# Refining a Two-Helix Minibinder Against a COQ9 C-Terminal Domain Protein

The target is a COQ9 C-terminal domain-containing protein from Alphaproteobacteria.

Target sequence: MKDQITTLRDQILLATLPHVEDSGWTWGIVEKAAAECKAQDEMKSGIFPNGIVDVVAHFSDYADRKMMEKLAKLPTDTLRSKDKVRLAILSRNEILENNKGAVKAAMAFWTIPSHVIQGQRVLWRTSDCIWNWAGDTATDYNRQTKRALLSSILMGTNMVWIGDESEENIITQAFLDRRLENVMEFGRTIGTIKKIVPNLFRQANQRK

Starting minibinder, the first working design: ESEKQKQMYEALEALDETFFGKLKKVFPNFLKEVKSNGGGSSEQVKRIFGKLDDKLMKIIEQDNVTIYYFFLYYQSSSK

Every structure and every change in binding described here is computed by a model that judges predicted interfaces; none is measured.

## The first helix, from Met8 to Phe20

The first round's replacement is Met8Leu, near the start of the binder's helix 1. Set against the working design, the Met8Leu variant is predicted to be a weaker binder of the target, by a plain margin. Met8 lies against the target's Met159, and Leu8 still does. Elsewhere, the binder's Asp63 loses its salt bridge with the target's Arg179. Both side chains are nonpolar, so the loss of that charge pair may matter more than the contact at position 8. The working design stays as it was.

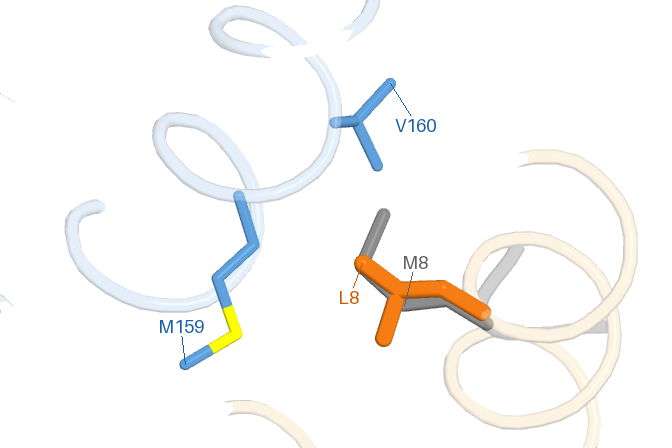
Close-up of Met8Leu with the target's Met159 and Val160; the old side chain is gray, the new one orange and the target's residues blue. The close-ups each come from a single predicted structure, whose polar contacts are dashed; the description keeps to bonds found in a majority of the models.

The next replacement is Tyr9Asn, one residue along helix 1. Should the binder carry Tyr9Asn, its affinity for the target is predicted to fall by a large amount. Tyr9 rests its ring among the target's Val160, Ile171 and Phe175 and hydrogen-bonds to Arg178. The model cannot place Asn9 with confidence. Asparagine is small and polar, so it probably cannot replace the nonpolar surface of the tyrosine ring. Tyr9 is kept.

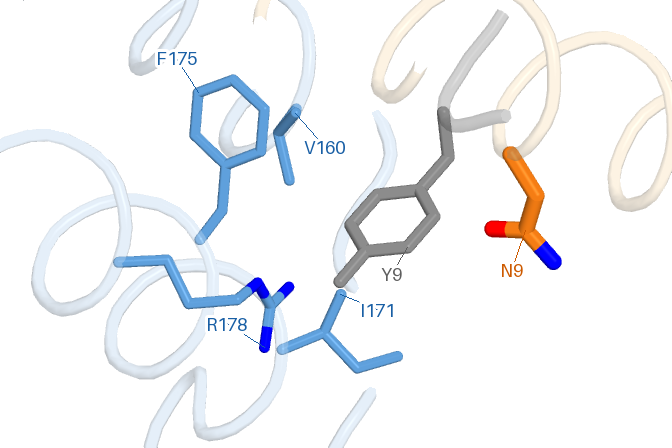
Close-up of Tyr9Asn, with the variant laid onto the earlier design's pose, beside the target's Val160, Ile171, Phe175 and Arg178.

Further along helix 1, this round tries Phe20His. Once the Phe20His variant is considered, binding to the target is expected to decrease greatly relative to the working design. Phe20 covers the target's Asn182 and Val183, whereas His20 has no reliable predicted position. Histidine keeps a ring but is more polar, which likely suits the contact with Val183 less well. Phe20 remains in the working design.

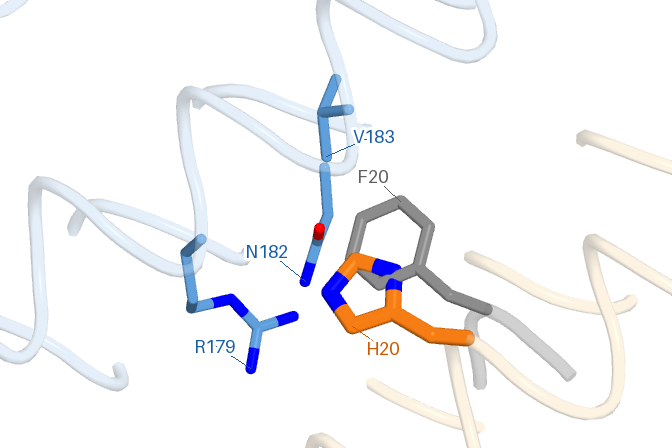
Close-up of Phe20His with the target's Arg179, Asn182 and Val183.

The same position is now given a different side chain, Phe20Val. The predicted binding outcome for Phe20Val, with the working design as the point of comparison, is a large loss. Val20 still touches the target's Asn182 but no longer reaches Val183. Nearby, the binder's Tyr9 loses its contact with Phe175, though it gains a hydrogen bond to the backbone of Gly163. Valine is nonpolar but much smaller than phenylalanine, so bulk probably matters here as well as greasiness. Phe20 stays.

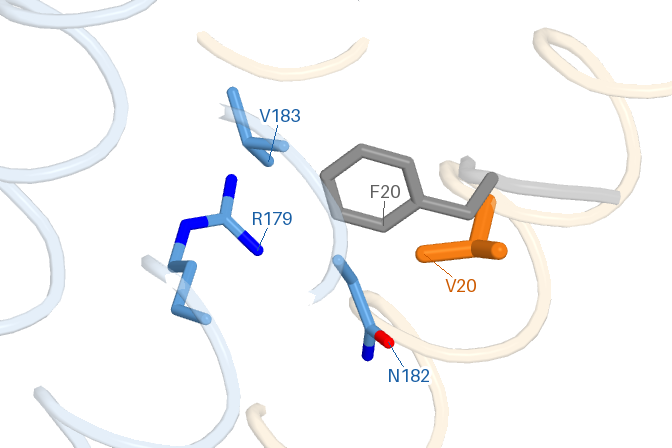
Close-up of Phe20Val with the target's Arg179, Asn182 and Val183.

## Along the second helix

Two replacements are made together on helix 2: Ile48Val + Leu56Val. The Ile48Val + Leu56Val variant's predicted affinity probably sinks far below that of the working design. Ile48 sits on the target's Phe201, and Val48 makes only marginal contact with it. Leu56 spans Phe186 and Ile190, and Val56 keeps only Phe186. Both changes shorten a nonpolar side chain, which may leave the target's surface less well covered. The pair cannot show how much each one costs, and neither is carried forward.

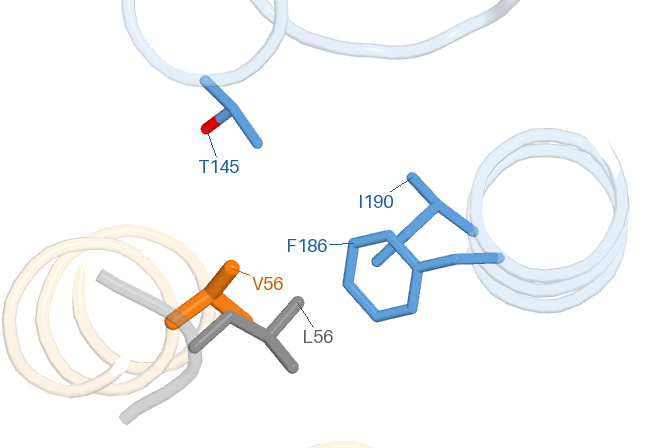
Close-up of Leu56Val, one of the round's two replacements, with the target's Thr145, Phe186 and Ile190.

Nearer the end of helix 2, the replacement is Tyr68Arg. With Tyr68Arg, the binder is expected to bind more tightly, by a plain margin. Tyr68 lies on the target's Thr111 and hydrogen-bonds to its backbone. Arg68 keeps the packing but not the hydrogen bond. The listed contacts therefore do not explain the gain: no new partner for the arginine's positive charge appears. Arg68 joins the working design, and later rounds build on it.

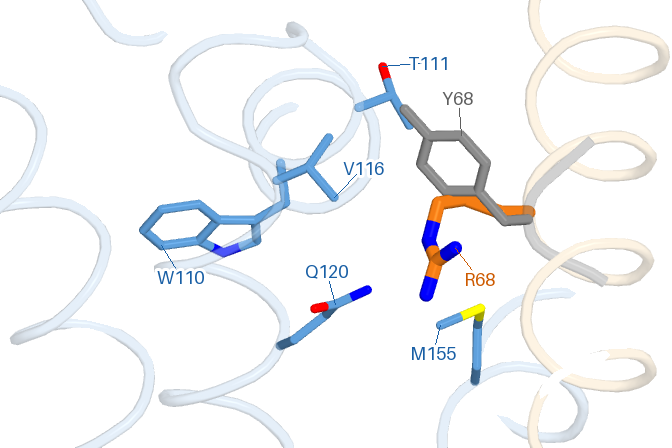
Close-up of Tyr68Arg with the target's Trp110, Thr111, Val116, Gln120 and Met155.

## The first helix again, from Leu12 to Val34

This round pairs two replacements on helix 1, Glu13Arg + Phe20Glu. Set against the working design, the Glu13Arg + Phe20Glu variant is predicted to be a far weaker binder of the target. Glu13 forms a salt bridge with the target's Arg178 and lies against Phe175, while Phe20 covers Asn182, Val183 and Phe186. Neither new side chain is placed with confidence. Arg13 would bring positive charge towards a positively charged arginine, a likely source of repulsion. The two effects cannot be separated, and both original residues are kept.

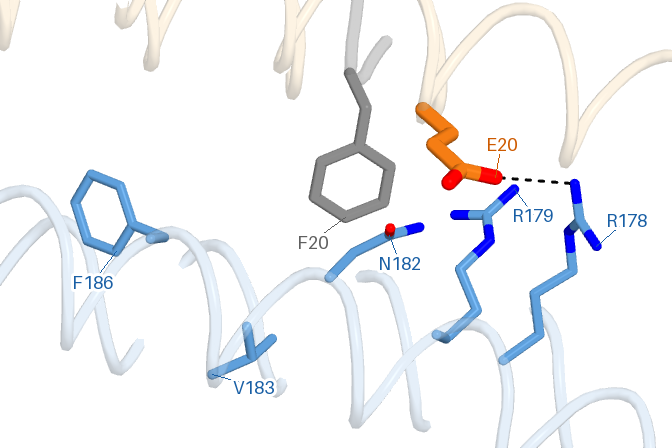
Close-up of Phe20Glu, one of the round's two replacements, with the target's Arg178, Arg179, Asn182, Val183 and Phe186.

The next replacement is Leu12Ile. Should the binder carry Leu12Ile, its affinity for the target is predicted to fall by a large amount. Leu12 touches the target's Met159 and Phe175; Ile12 keeps Phe175 but trades Met159 for Val160. Its neighbours shift too. Tyr9 loses Val160, and Glu13 loses both Phe175 and its salt bridge with Arg178. Leucine and isoleucine are equal in size and similarly greasy, so the different branching is the likelier cause. Leu12 stays.

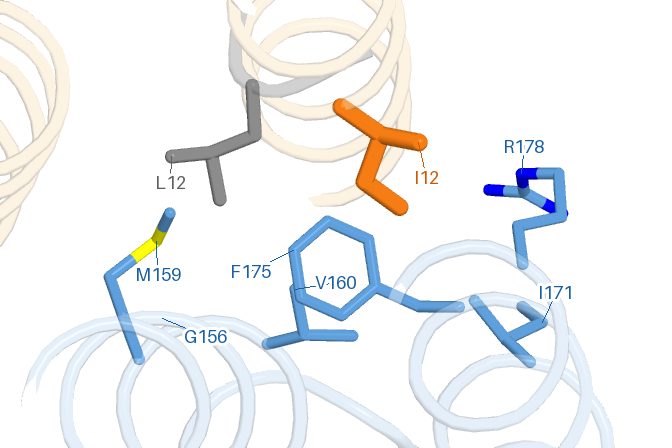
Close-up of Leu12Ile with the target's Gly156, Met159, Val160, Ile171, Phe175 and Arg178.

Towards the end of helix 1, the replacement is Val34Ile. Once the Val34Ile variant is considered, binding to the target is expected to decrease greatly relative to the working design. Val34 lies against the target's Val197 and Phe201, but Ile34 holds only Val197. Isoleucine is the larger side chain, so this spot may have little room for extra bulk. Val34 is retained.

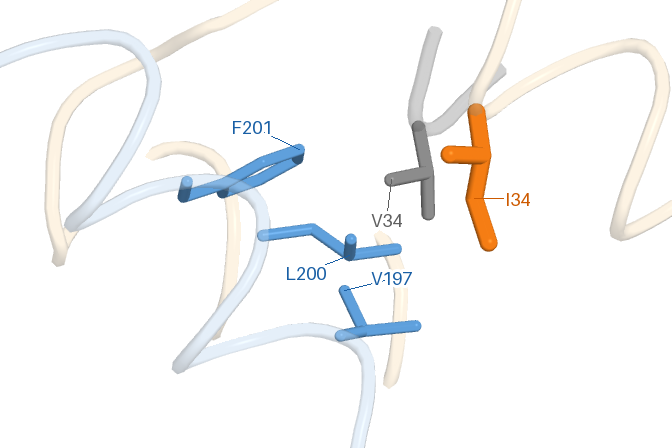
Close-up of Val34Ile with the target's Val197, Leu200 and Phe201.

## The second helix and the leading loop

On helix 2, this round tries Phe70Ala. The predicted binding outcome for Phe70Ala, with the working design as the point of comparison, is a plain loss. Phe70 makes only slight contact with the target's Met159, and so does Ala70. The binder's Gln75 also loses its contact with Lys104. These small differences leave the result largely unexplained, though removing a large nonpolar ring may contribute. Phe70 stays.

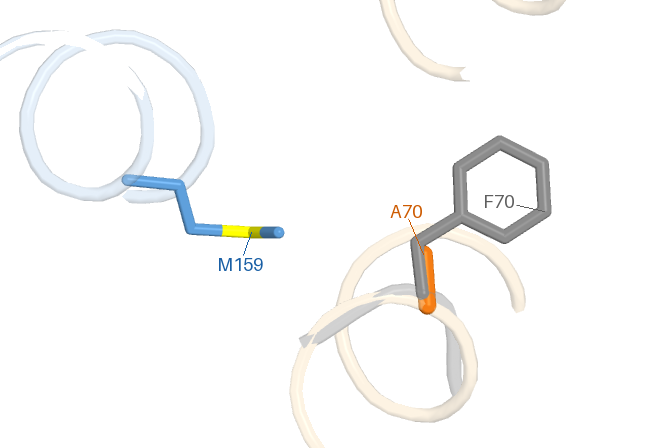
Close-up of Phe70Ala with the target's Met159.

Earlier on helix 2, the replacement is Phe49Leu. The Phe49Leu variant's predicted affinity probably stays about level with that of the working design. Phe49 rests against the target's Lys194 and Val197, and Leu49 does the same. Both side chains are nonpolar, and this site seems not to depend on an aromatic ring. With no advantage to carry forward, the working design keeps Phe49.

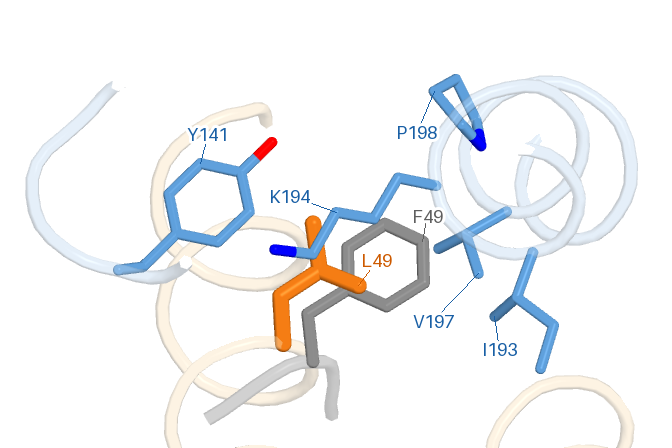
Close-up of Phe49Leu with the target's Tyr141, Ile193, Lys194, Val197 and Pro198.

In the loop that leads into helix 1, the replacement is Glu1Met. With Glu1Met, the binder is expected to bind more tightly, by a plain margin. Glu1 has no lasting contact with the target, whereas Met1 settles against Ile171. A charged side chain gives way to a nonpolar one beside a nonpolar neighbour, which plausibly accounts for the gain. Met1 joins Arg68 in the working design.

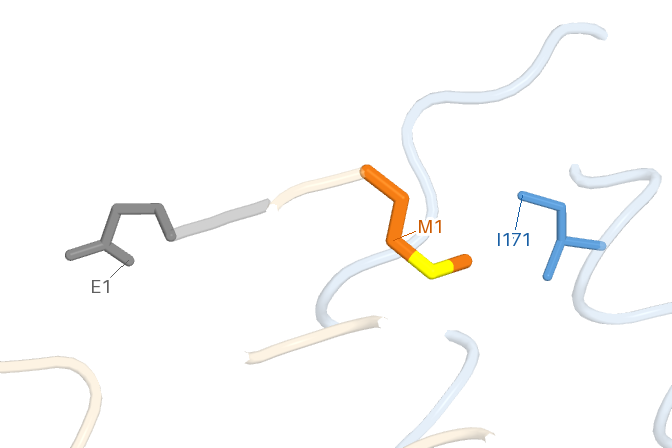
Close-up of Glu1Met, with the old binder laid onto the new pose, beside the target's Ile171.

## Across both helices

Back on helix 2, the replacement is Ile67Gln. Set against the working design, the Ile67Gln variant is predicted to be a far weaker binder of the target. Ile67 covers the target's Ser152 and Met155, while Gln67 finds no stable contact. The binder's Asn64 also loses its hydrogen bond to Ser152, and Phe30 its contact with Val197. Glutamine is polar, so it is probably a poor substitute for isoleucine against Met155. Ile67 stays.

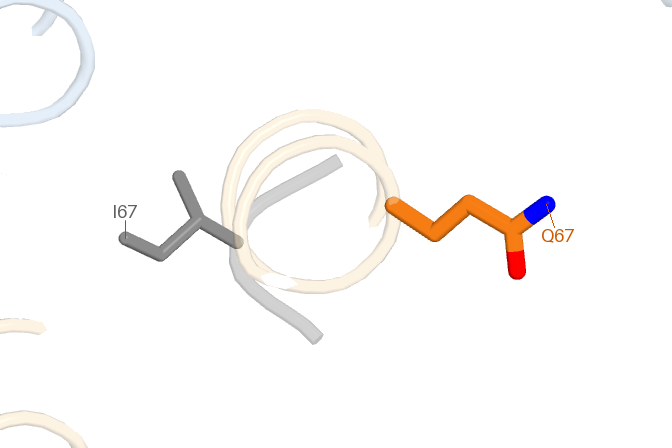
Close-up of Ile67Gln, with the old binder laid onto the new pose and no target residue near enough to be drawn.

On helix 1, this round tries Phe30Trp. Should the binder carry Phe30Trp, its affinity for the target is predicted to fall by a plain margin. Phe30 sits on the target's Ile193 and Val197, and Trp30 touches the same two residues. The contacts do not explain the loss; tryptophan's greater size may be harder to accommodate. Phe30 is kept.

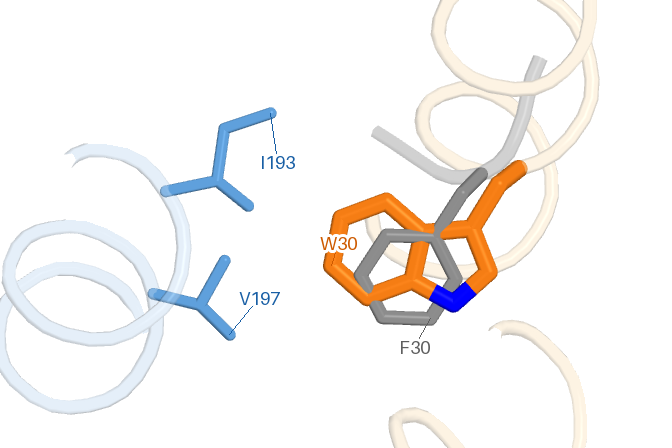
Close-up of Phe30Trp with the target's Ile193 and Val197.

The next round combines a replacement on each helix, Tyr9Trp + Asp63Pro. Once the Tyr9Trp + Asp63Pro variant is considered, binding to the target is expected to decrease greatly relative to the working design. Tyr9 still has its three nonpolar neighbours, Val160, Ile171 and Phe175, and its hydrogen bond to Arg178. Asp63 makes only slight contact with the target's Ser152. Neither new residue is placed with confidence. Proline tends to disrupt helices, so it may contribute, but the pair hides each share. Neither is adopted.

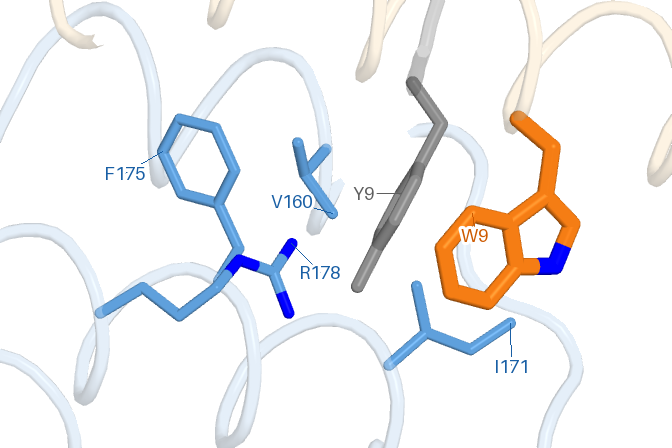
Close-up of Tyr9Trp, one of the round's two replacements, with the target's Val160, Ile171, Phe175 and Arg178.

Two neighbouring positions on helix 2 change together in Val45Ile + Ile48Leu. The predicted binding outcome for Val45Ile + Ile48Leu, with the working design as the point of comparison, is a plain gain. Before and after, both positions lie against the target's Phe201. A backbone hydrogen bond to Asn205 passes from the binder's Gly40 to Gly39, and Phe20 loses Val183. Ile45 is larger than valine and may offer Phe201 more nonpolar surface, but the pair does not show which replacement helps. Both enter the working design.

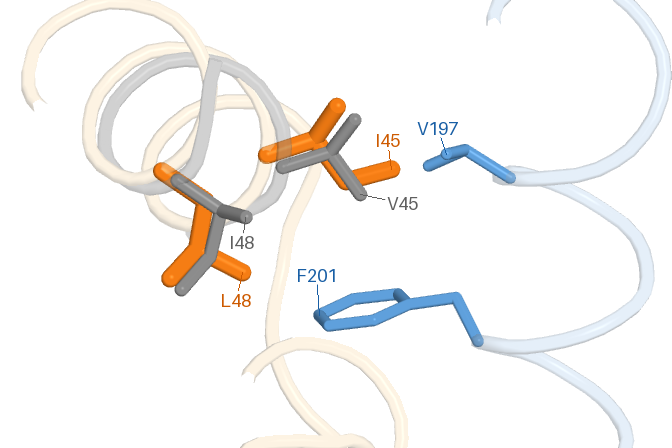
Close-up of Val45Ile + Ile48Leu with the target's Val197 and Phe201.

## The finished design

The working design now stands as the overall best, carrying Glu1Met, Tyr68Arg, Val45Ile and Ile48Leu. It is predicted to bind far more tightly than the starting minibinder.

Final sequence: MSEKQKQMYEALEALDETFFGKLKKVFPNFLKEVKSNGGGSSEQIKRLFGKLDDKLMKIIEQDNVTIRYFFLYYQSSSK

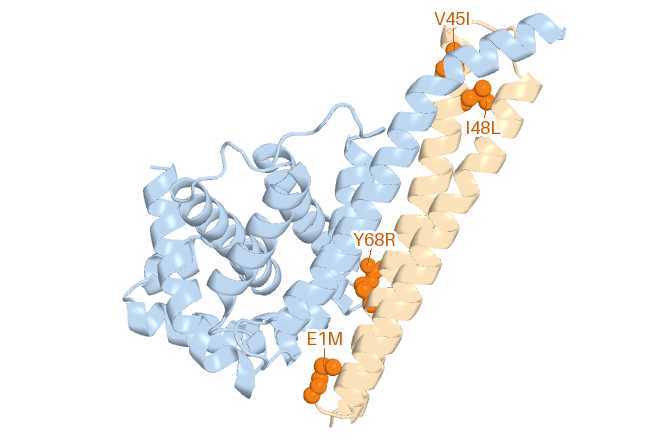
The whole final complex, with the target in pale blue, the binder in pale orange and the side chains that differ from the start shown as orange spheres.

## What this target wants from a binder

The predictions favor a binder that lays nonpolar side chains along the target's helices and places acids beside its arginines. On helix 1, Tyr9 and Phe20 stand out. Asparagine at position 9 is costly, and tryptophan fares no better, though it was tried only alongside a proline. Position 20 favors phenylalanine: histidine and valine each cost a great deal, and glutamate fails as part of a pair. Shape also seems to matter, since Leu12 and Val34 do not tolerate isoleucine, and Met8 and Phe30 are preferred to leucine and tryptophan.

On helix 2, Ile67 should stay nonpolar. Positions 45 and 48 favor nonpolar side chains against the target's Phe201, with isoleucine and leucine the best pair tried. Position 49 accepts phenylalanine or leucine. Leu56 is best left alone, although its shortening was tested only together with that of Ile48. Phe70 is worth keeping despite its slight contact, and Arg68 is favored for reasons the contacts do not reveal. In the leading loop, a nonpolar residue at position 1 can reach Ile171.

Charge deserves the same care. In the final model, Glu13 pairs with Arg178 and Arg179, Asp16 with Arg179, and Lys24 with Glu185. Placing positive charge near the target's arginines looks unwise, though the one such attempt also changed Phe20. The binder's Lys79 lies close to the target's Lys104, a like-charge pairing that no round tests.